# Swapping side chains on a minibinder for an Owenweeksia regulator

The target is a putative transcriptional regulator from Owenweeksia hongkongensis, or possibly one domain of it: MVRTGKIKALREQNEMTQEVLADFLNVSQPTYARMESGRQKLRVEQLFLLAHVFRVKPIELIDLSNVL

The starting design is an 88-residue minibinder: MSRLSRFYEAVFYRKLGELQRAARRALARAKSPEERARAKRRIYRSFLRFMEAMPRIFLKMARMRARGLEGNREVIEDIERDLLGVLQ

In silico complex, binder last:
């Protein structure tokens, strides 16, 4: 459902570390790493915060391939 | 995690599941390329409406928190009404 590969690409394009984004989300860096790799679920509010940080629309971070 | 945040997330995933199931049914019923294309357009518009509504409600919650209104019953009930409206 969440496009974690896109999130990783956006973080790298913005030259941000996992630690910086973990701080924005108020989670530990290992927790962020698990979320970015898809091993832990992002909460919807966390997803929207990332969309805001990366300046993209939230729909860009949602995988719609299994519907369309 | 607050009660309102849990409700927001529950509404999001419940509506998403509803839309996914409706999409699968509509595509399964399509019997021609034209019917399939119409179904896909309808499905995409439904997802767009959903993805316009949920971020708008999120911003309302964010403004509530910025103003220190997490204990304000009228503000909470307004947001809950918006969330229930997503489910219809």
């Amino acid at each position: 459902m969440v496009r974690t590969g896109k999130i990783k690409a956006l973080r790298e394009q913005n030259e941000m570390t996992q630690e910086v984004l973990a701080d924005f989300l108020n989670v530990s860096q290992p927790t962020y790493a698990r979320m970015e790799s898809g091993r832990q679920k992002l909460r919807v509010e966390q997803l929207f915060l990332l969309a805001h940080v990366f300046r993209v629309k939230p729909i860009e971070l949602i995988d719609l391939s299994n519907v369309l | 995690m607050s009660r309102l945040s849990r409700f927001y997330e529950a509404v999001f995933y419940r509506k998403l599941g509803e839309l996914q199931r409706a999409a699968r049914r509509a595509l399964a019923r399509a019997k021609s390329p034209e019917e399939r294309a119409r179904a896909k357009r309808r499905i995409y518009r439904s997802f767009l409406r959903f993805m316009e509504a949920m971020p708008r409600i999120f911003l309302k919650m964010a403004r509530m928190r910025a103003r220190g209104l997490e204990g304000n019953r009228e503000v909470i009930e307004d947001i809950e009404r918006d969330l229930l409206g997503v489910l219809q």

The site on the target is largely hydrophobic. Its helices supply V44, F48, L49, P58 and I59, along with the polar E45 and H52, while its loops add M1, K41 to R43, I62, L64 and N66 to L68. The binder lays its first two helices across this surface.

Nothing here has been measured at the bench: both the structures and the outcomes are computed predictions. Each variant is built on, and compared with, the best design so far, called the template.

## S5E+Y13Q+K40Y

Q: In the binder's first helix, Y13 rests against target K41 and V44, and S5 grazes target E45. K40, in the second helix, just reaches target L68. What does S5E+Y13Q+K40Y do?

A: The modelled interaction gets much weaker, and the starting design remains the template. The variant cannot be placed reliably on the target. Losing the ring at 13 or putting an acid near target E45 could be responsible, but the swaps cannot be separated.

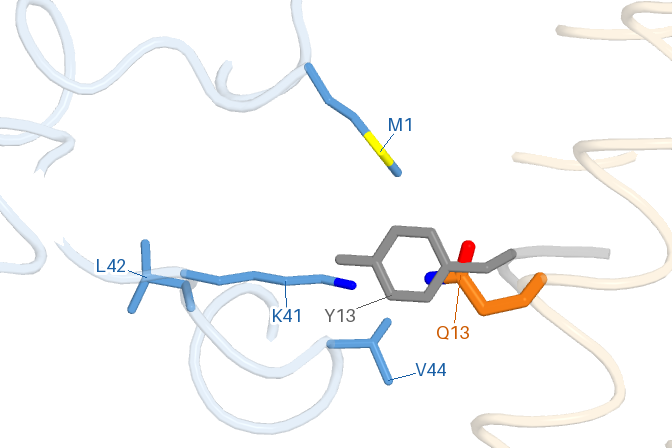
Binder swap Y13Q beside target M1, K41, L42 and V44, with the old side chain in gray, the new one in orange and target residues in blue. These views use one predicted model apiece and draw its polar contacts as dashes; the description keeps to bonds found in a majority of the models.

## E9M

Q: Binder E9, in the first helix, leans on target V44. How does E9M, which trades its charge for a nonpolar chain, fare?

A: It is predicted to be strongly deleterious and is dropped. No trustworthy bound arrangement emerges. Methionine might seem a natural partner for valine, so the result suggests that the glutamate's polar end matters.

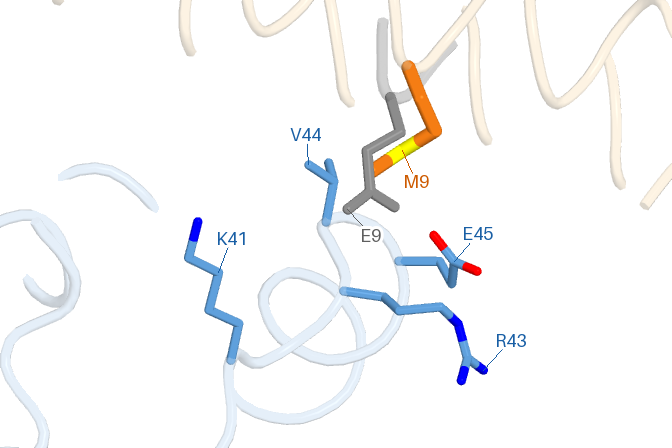
Binder swap E9M with target K41, R43, V44 and E45.

## Y8F

Q: The ring of binder Y8, also in the first helix, lies against target V44 and F48. What happens when Y8F removes its hydroxyl?

A: The modelled interaction gets much stronger, and this variant becomes the template. F8 keeps those neighbors and adds target E45, while binder F12 now reaches target I62. A plain ring may be easier to bury in this version of the interface, though such modest contact changes hardly explain the size of the gain.

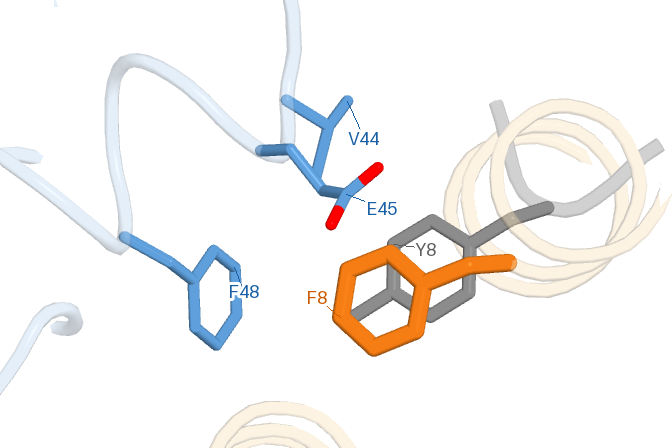
Binder swap Y8F with target V44, E45 and F48.

## L16F+Q20E+F58Y

Q: In the template's first helix, L16 has no consistent partner and Q20 touches target V67. In its second, F58 covers target E45, F48 and L49. What comes of L16F+Q20E+F58Y?

A: The combination is predicted to be beneficial, and all three swaps carry forward. F16 meets target M1, I62 and L64, E20 stays on V67, and Y58 lies against E45 and F48. Binder E9 picks up target R43, while F12 loses target I62. The larger ring at 16 plausibly fills a hydrophobic gap, but this variant cannot assign the credit.

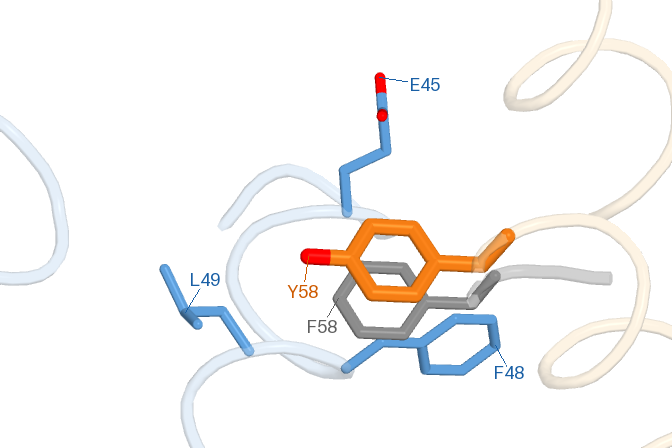
Binder swap F58Y with target E45, F48 and L49.

## P55D

Q: Binder P55 sits within the second helix, against target F48 and P58. What is the effect of P55D, which puts a short acid there?

A: The modelled interaction becomes far stronger, so D55 joins the template. It keeps the proline's partners and forms a hydrogen bond with target H52. Binder Y58 and L59 also meet that histidine, and M61 reaches target E45, although E9 lets go of target R43. The likely benefit is a polar partner for H52, and removing proline may also relax the helix.

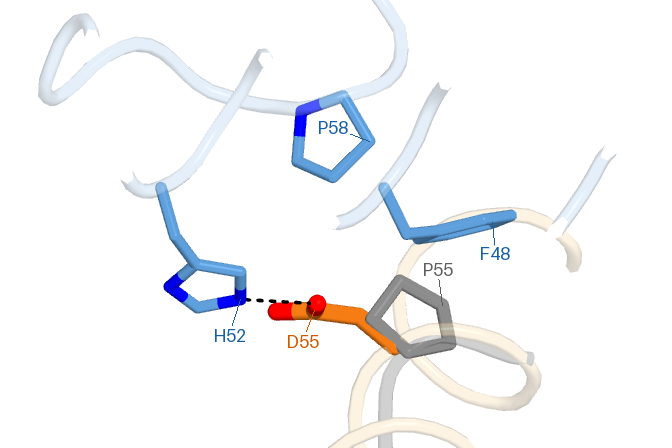
Binder swap P55D with target F48, H52 and P58.

## F8Y+Y58F+N72D

Q: Binder F8 contacts target V44, E45 and F48, and Y58 now spans target E45, F48, L49 and H52. N72 lies in a binder loop without a regular target partner. How does F8Y+Y58F+N72D compare?

A: It is predicted to be neutral, and the template stands. Both rings keep their neighbors and D72 stays unengaged, while binder Y13 loses target K41 and M61 loses target E45. Tyrosine at 8 brings no evident penalty this time, so either its cost depends on the surrounding interface or the other swaps offset it.

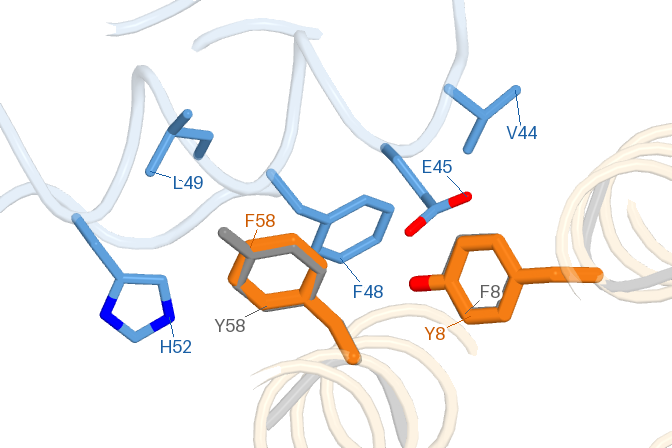
Binder swaps Y58F and F8Y with target V44, E45, F48, L49 and H52.

## R65V

Q: R65, in the binder's second helix, forms a salt bridge with target E45. What does R65V change?

A: The modelled interaction stays about as strong, and the swap is not kept. Valine makes no lasting contact with the target. The bridge probably adds little, as is common when charged groups can interact with water instead.

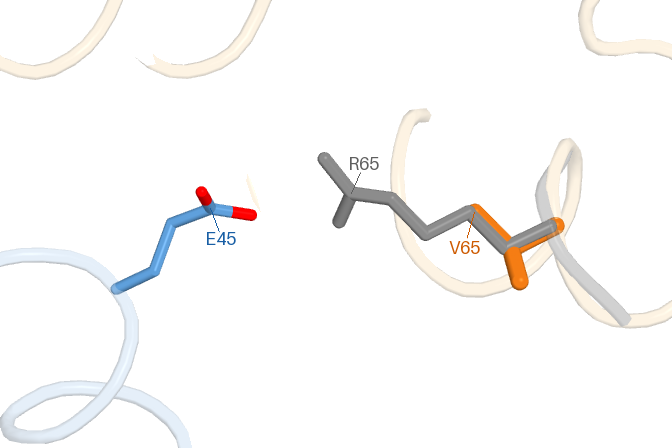
Binder swap R65V with target E45.

## Y44L

Q: Binder Y44, in the second helix, presses on target I59 and L68. What follows from the smaller side chain of Y44L?

A: The prediction is neutral, so tyrosine stays. L44 only brushes target I59, L64 and L68, and binder A23 loses target V67. Snug packing at this spot appears to be optional.

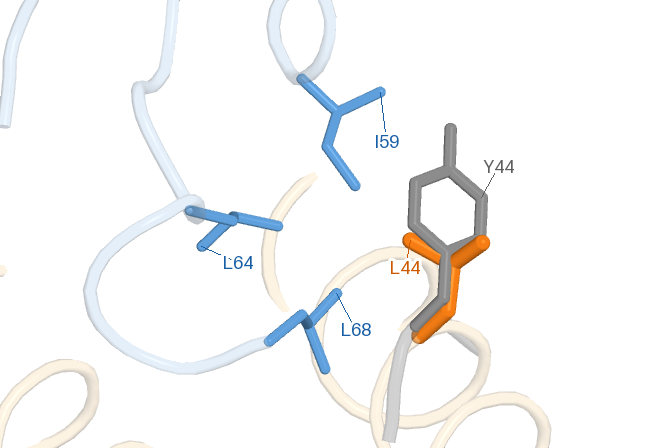
Binder swap Y44L with target I59, L64 and L68.

## F12A+R24L+R65L

Q: On the binder's first helix, F12 touches target M1, V44 and F48, and R24 skims target N66. On the second, R65 pairs with target E45. Where does F12A+R24L+R65L lead?

A: Together the swaps are predicted to be neutral, and none is adopted. A12 retains only target V44, and the salt bridge disappears. Binder L24 and L27 meet target V67, while E20 leaves it to hydrogen bond with target N66. These gains may balance the lost ring, so F12 is not shown to be dispensable on its own.

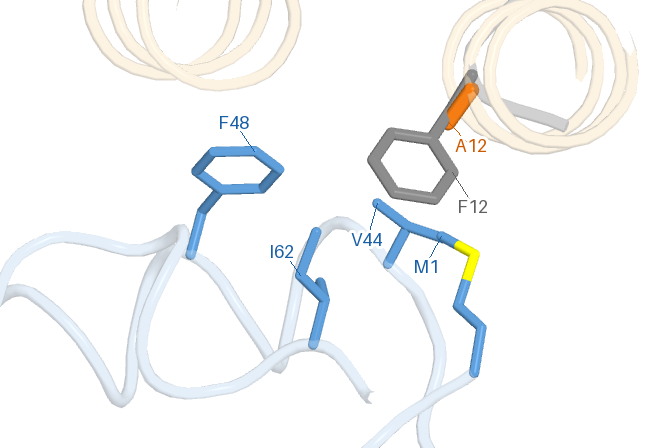
Binder swap F12A with target M1, V44, F48 and I62.

## A28K

Q: Binder A28, in the first helix, has no persistent contact with the target. What does the added charge of A28K do?

A: The modelled interaction is essentially unchanged, and the template is retained. K28 finds no partner either, presumably because it lies outside the interface.

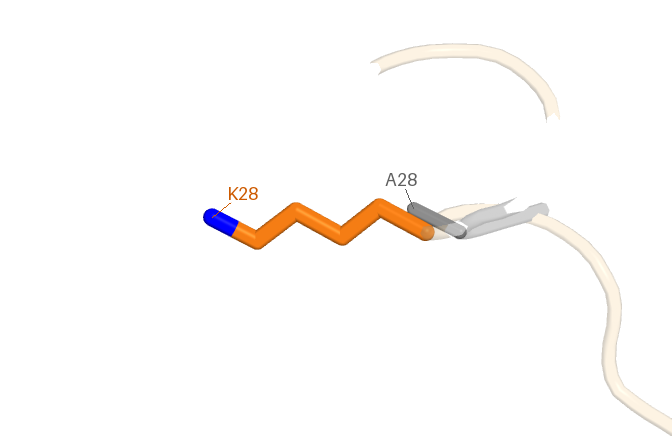
Binder swap A28K, with no target residue near enough to draw.

## R24K

Q: Binder R24 makes only glancing contact with target N66. How does R24K, with the same charge on a slimmer tip, perform?

A: This swap is predicted to be neutral and is set aside. K24 settles against target V67, while binder Y13 loses target K41. Position 24 seems to be a tolerant spot on the rim.

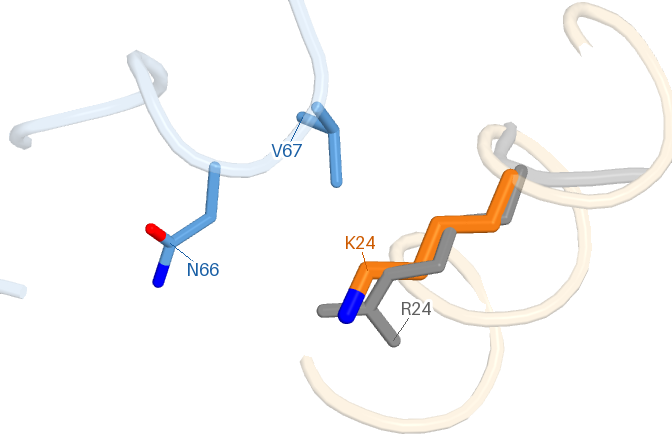
Binder swap R24K with target N66 and V67.

## E20L

Q: Binder E20 lies against the hydrophobic target V67. What happens when E20L makes it hydrophobic too?

A: The modelled strength hardly moves, and E20 remains. L20 touches the same valine, which gains binder L27 as a neighbor but loses binder F47. Packing here appears to be rearranged without being improved.

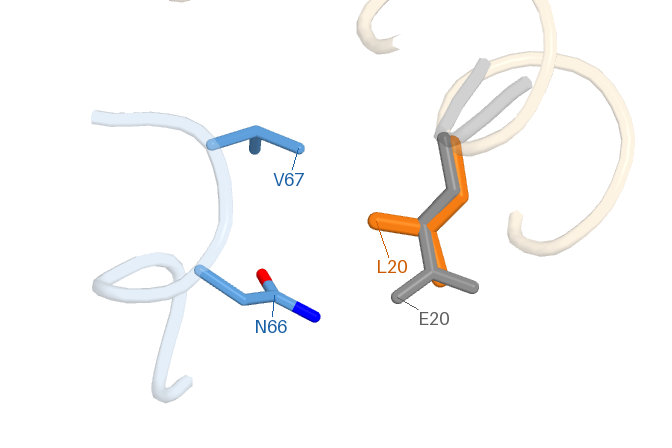
Binder swap E20L with target N66 and V67.

## D55I

Q: Binder D55 touches target F48 and P58 and hydrogen bonds with H52. What is the result of D55I, which substitutes a branched hydrocarbon?

A: The modelled interaction gets weaker, so the template keeps aspartate. I55 still meets target F48 and P58 but cannot make the hydrogen bond. Binder Y58 and L59 lose target H52, and Y58 also loses target L49, although E9 regains target R43. Since isoleucine and proline both fall short, aspartate's advantage probably involves its polar link to H52 and the packing around it.

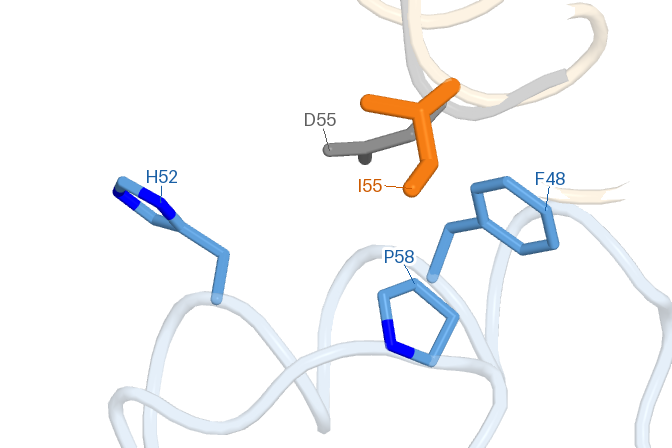
Binder swap D55I with target F48, H52 and P58.

## I43Y

Q: Binder I43, in the second helix, rests on target L68. How does the bulkier I43Y fare?

A: Its predicted effect is neutral, and it is not carried forward. Y43 scarcely reaches target L68, but binder L27 and F47 now touch that leucine, and R24 hydrogen bonds to the backbone of target N66. Binder Y13 loses target K41, and A23 loses target V67. The gains and losses may simply cancel.

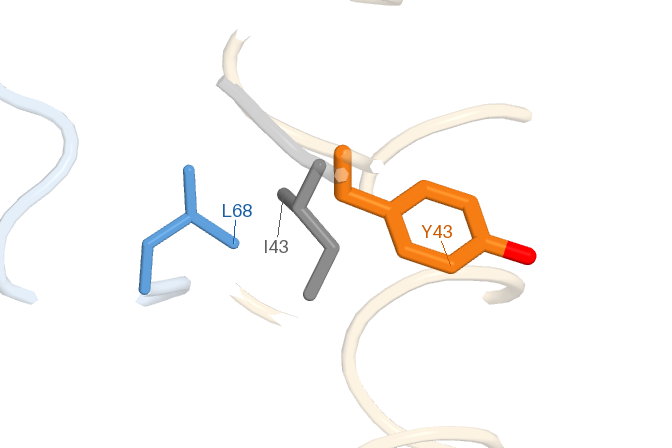
Binder swap I43Y with target L68.

## M51L

Q: From the second helix, binder M51 nestles among target F48, P58, I59 and I62. What does the shorter, branched side chain of M51L do?

A: The modelled interaction holds roughly level, leaving the template as it is. L51 keeps only target I59 and I62, and binder Y13 loses target K41. A hydrophobic residue seems able to serve here without methionine's full reach.

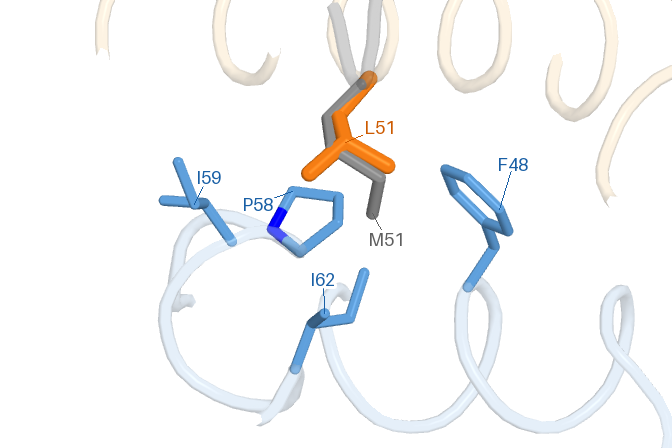
Binder swap M51L with target F48, P58, I59 and I62.

## Y58F

Q: Binder Y58 lies across target E45, F48, L49 and H52. What does Y58F do by itself?

A: It is predicted to be neutral, and Y58 stays. F58 has the same partners, which suggests that the ring does the work. The earlier gain from L16F+Q20E+F58Y may therefore owe more to the other swaps, although the template has changed since then.

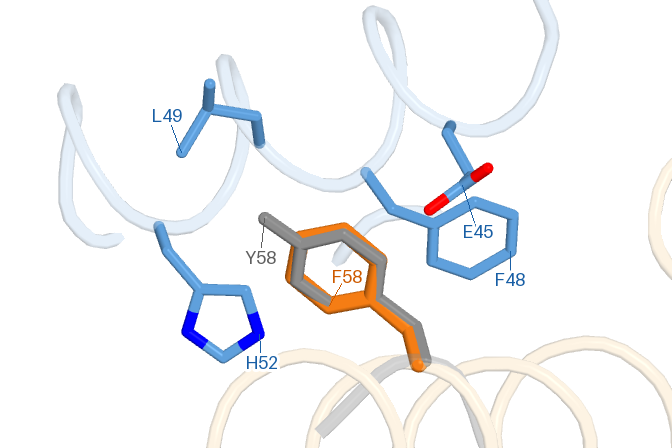
Binder swap Y58F with target E45, F48, L49 and H52.

## Y8F+L16F+Q20E+P55D+F58Y

The best design overall carries these five swaps. Its interface is predicted with confidence, and its modelled interaction is much stronger than that of the starting design.

Its sequence is: MSRLSRFFEAVFYRKFGELERAARRALARAKSPEERARAKRRIYRSFLRFMEAMDRIYLKMARMRARGLEGNREVIEDIERDLLGVLQ

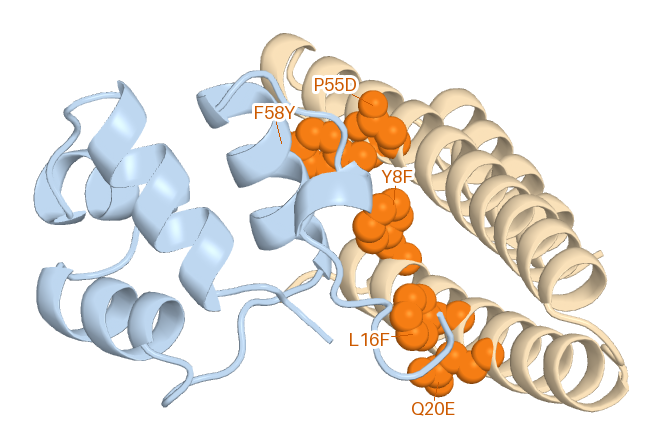
The whole final complex, with the target in pale blue, the binder in pale orange and side chains that differ from the start as orange spheres.

## What this target wants from a binder

The predictions favor a hydrophobic face centered on target V44 and F48, built from binder F8, F12, M51, M54 and Y58. Phenylalanine is the safer ring at 8, though its advantage may depend on context. Either phenylalanine or tyrosine serves at 58, and leucine can stand in at 51. Binder F16 extends this face to target M1, I62 and L64, but its benefit is seen only alongside other swaps.

They also favor well-placed polar groups. The clearest is aspartate at binder position 55, paired with target H52. In the final model, binder E9 hydrogen bonds to the backbone of target V44, which may explain why methionine fares so poorly there, and binder S5 hydrogen bonds to target E45.

The changes to avoid, according to the predictions, are nonpolar replacements for binder E9 or D55, and the combination S5E+Y13Q+K40Y. The single swaps tried at binder positions 20, 24, 28, 43, 44 and 65 make little difference, so the rim near target V67 and L68 and the salt bridge to target E45 appear to leave room for variation.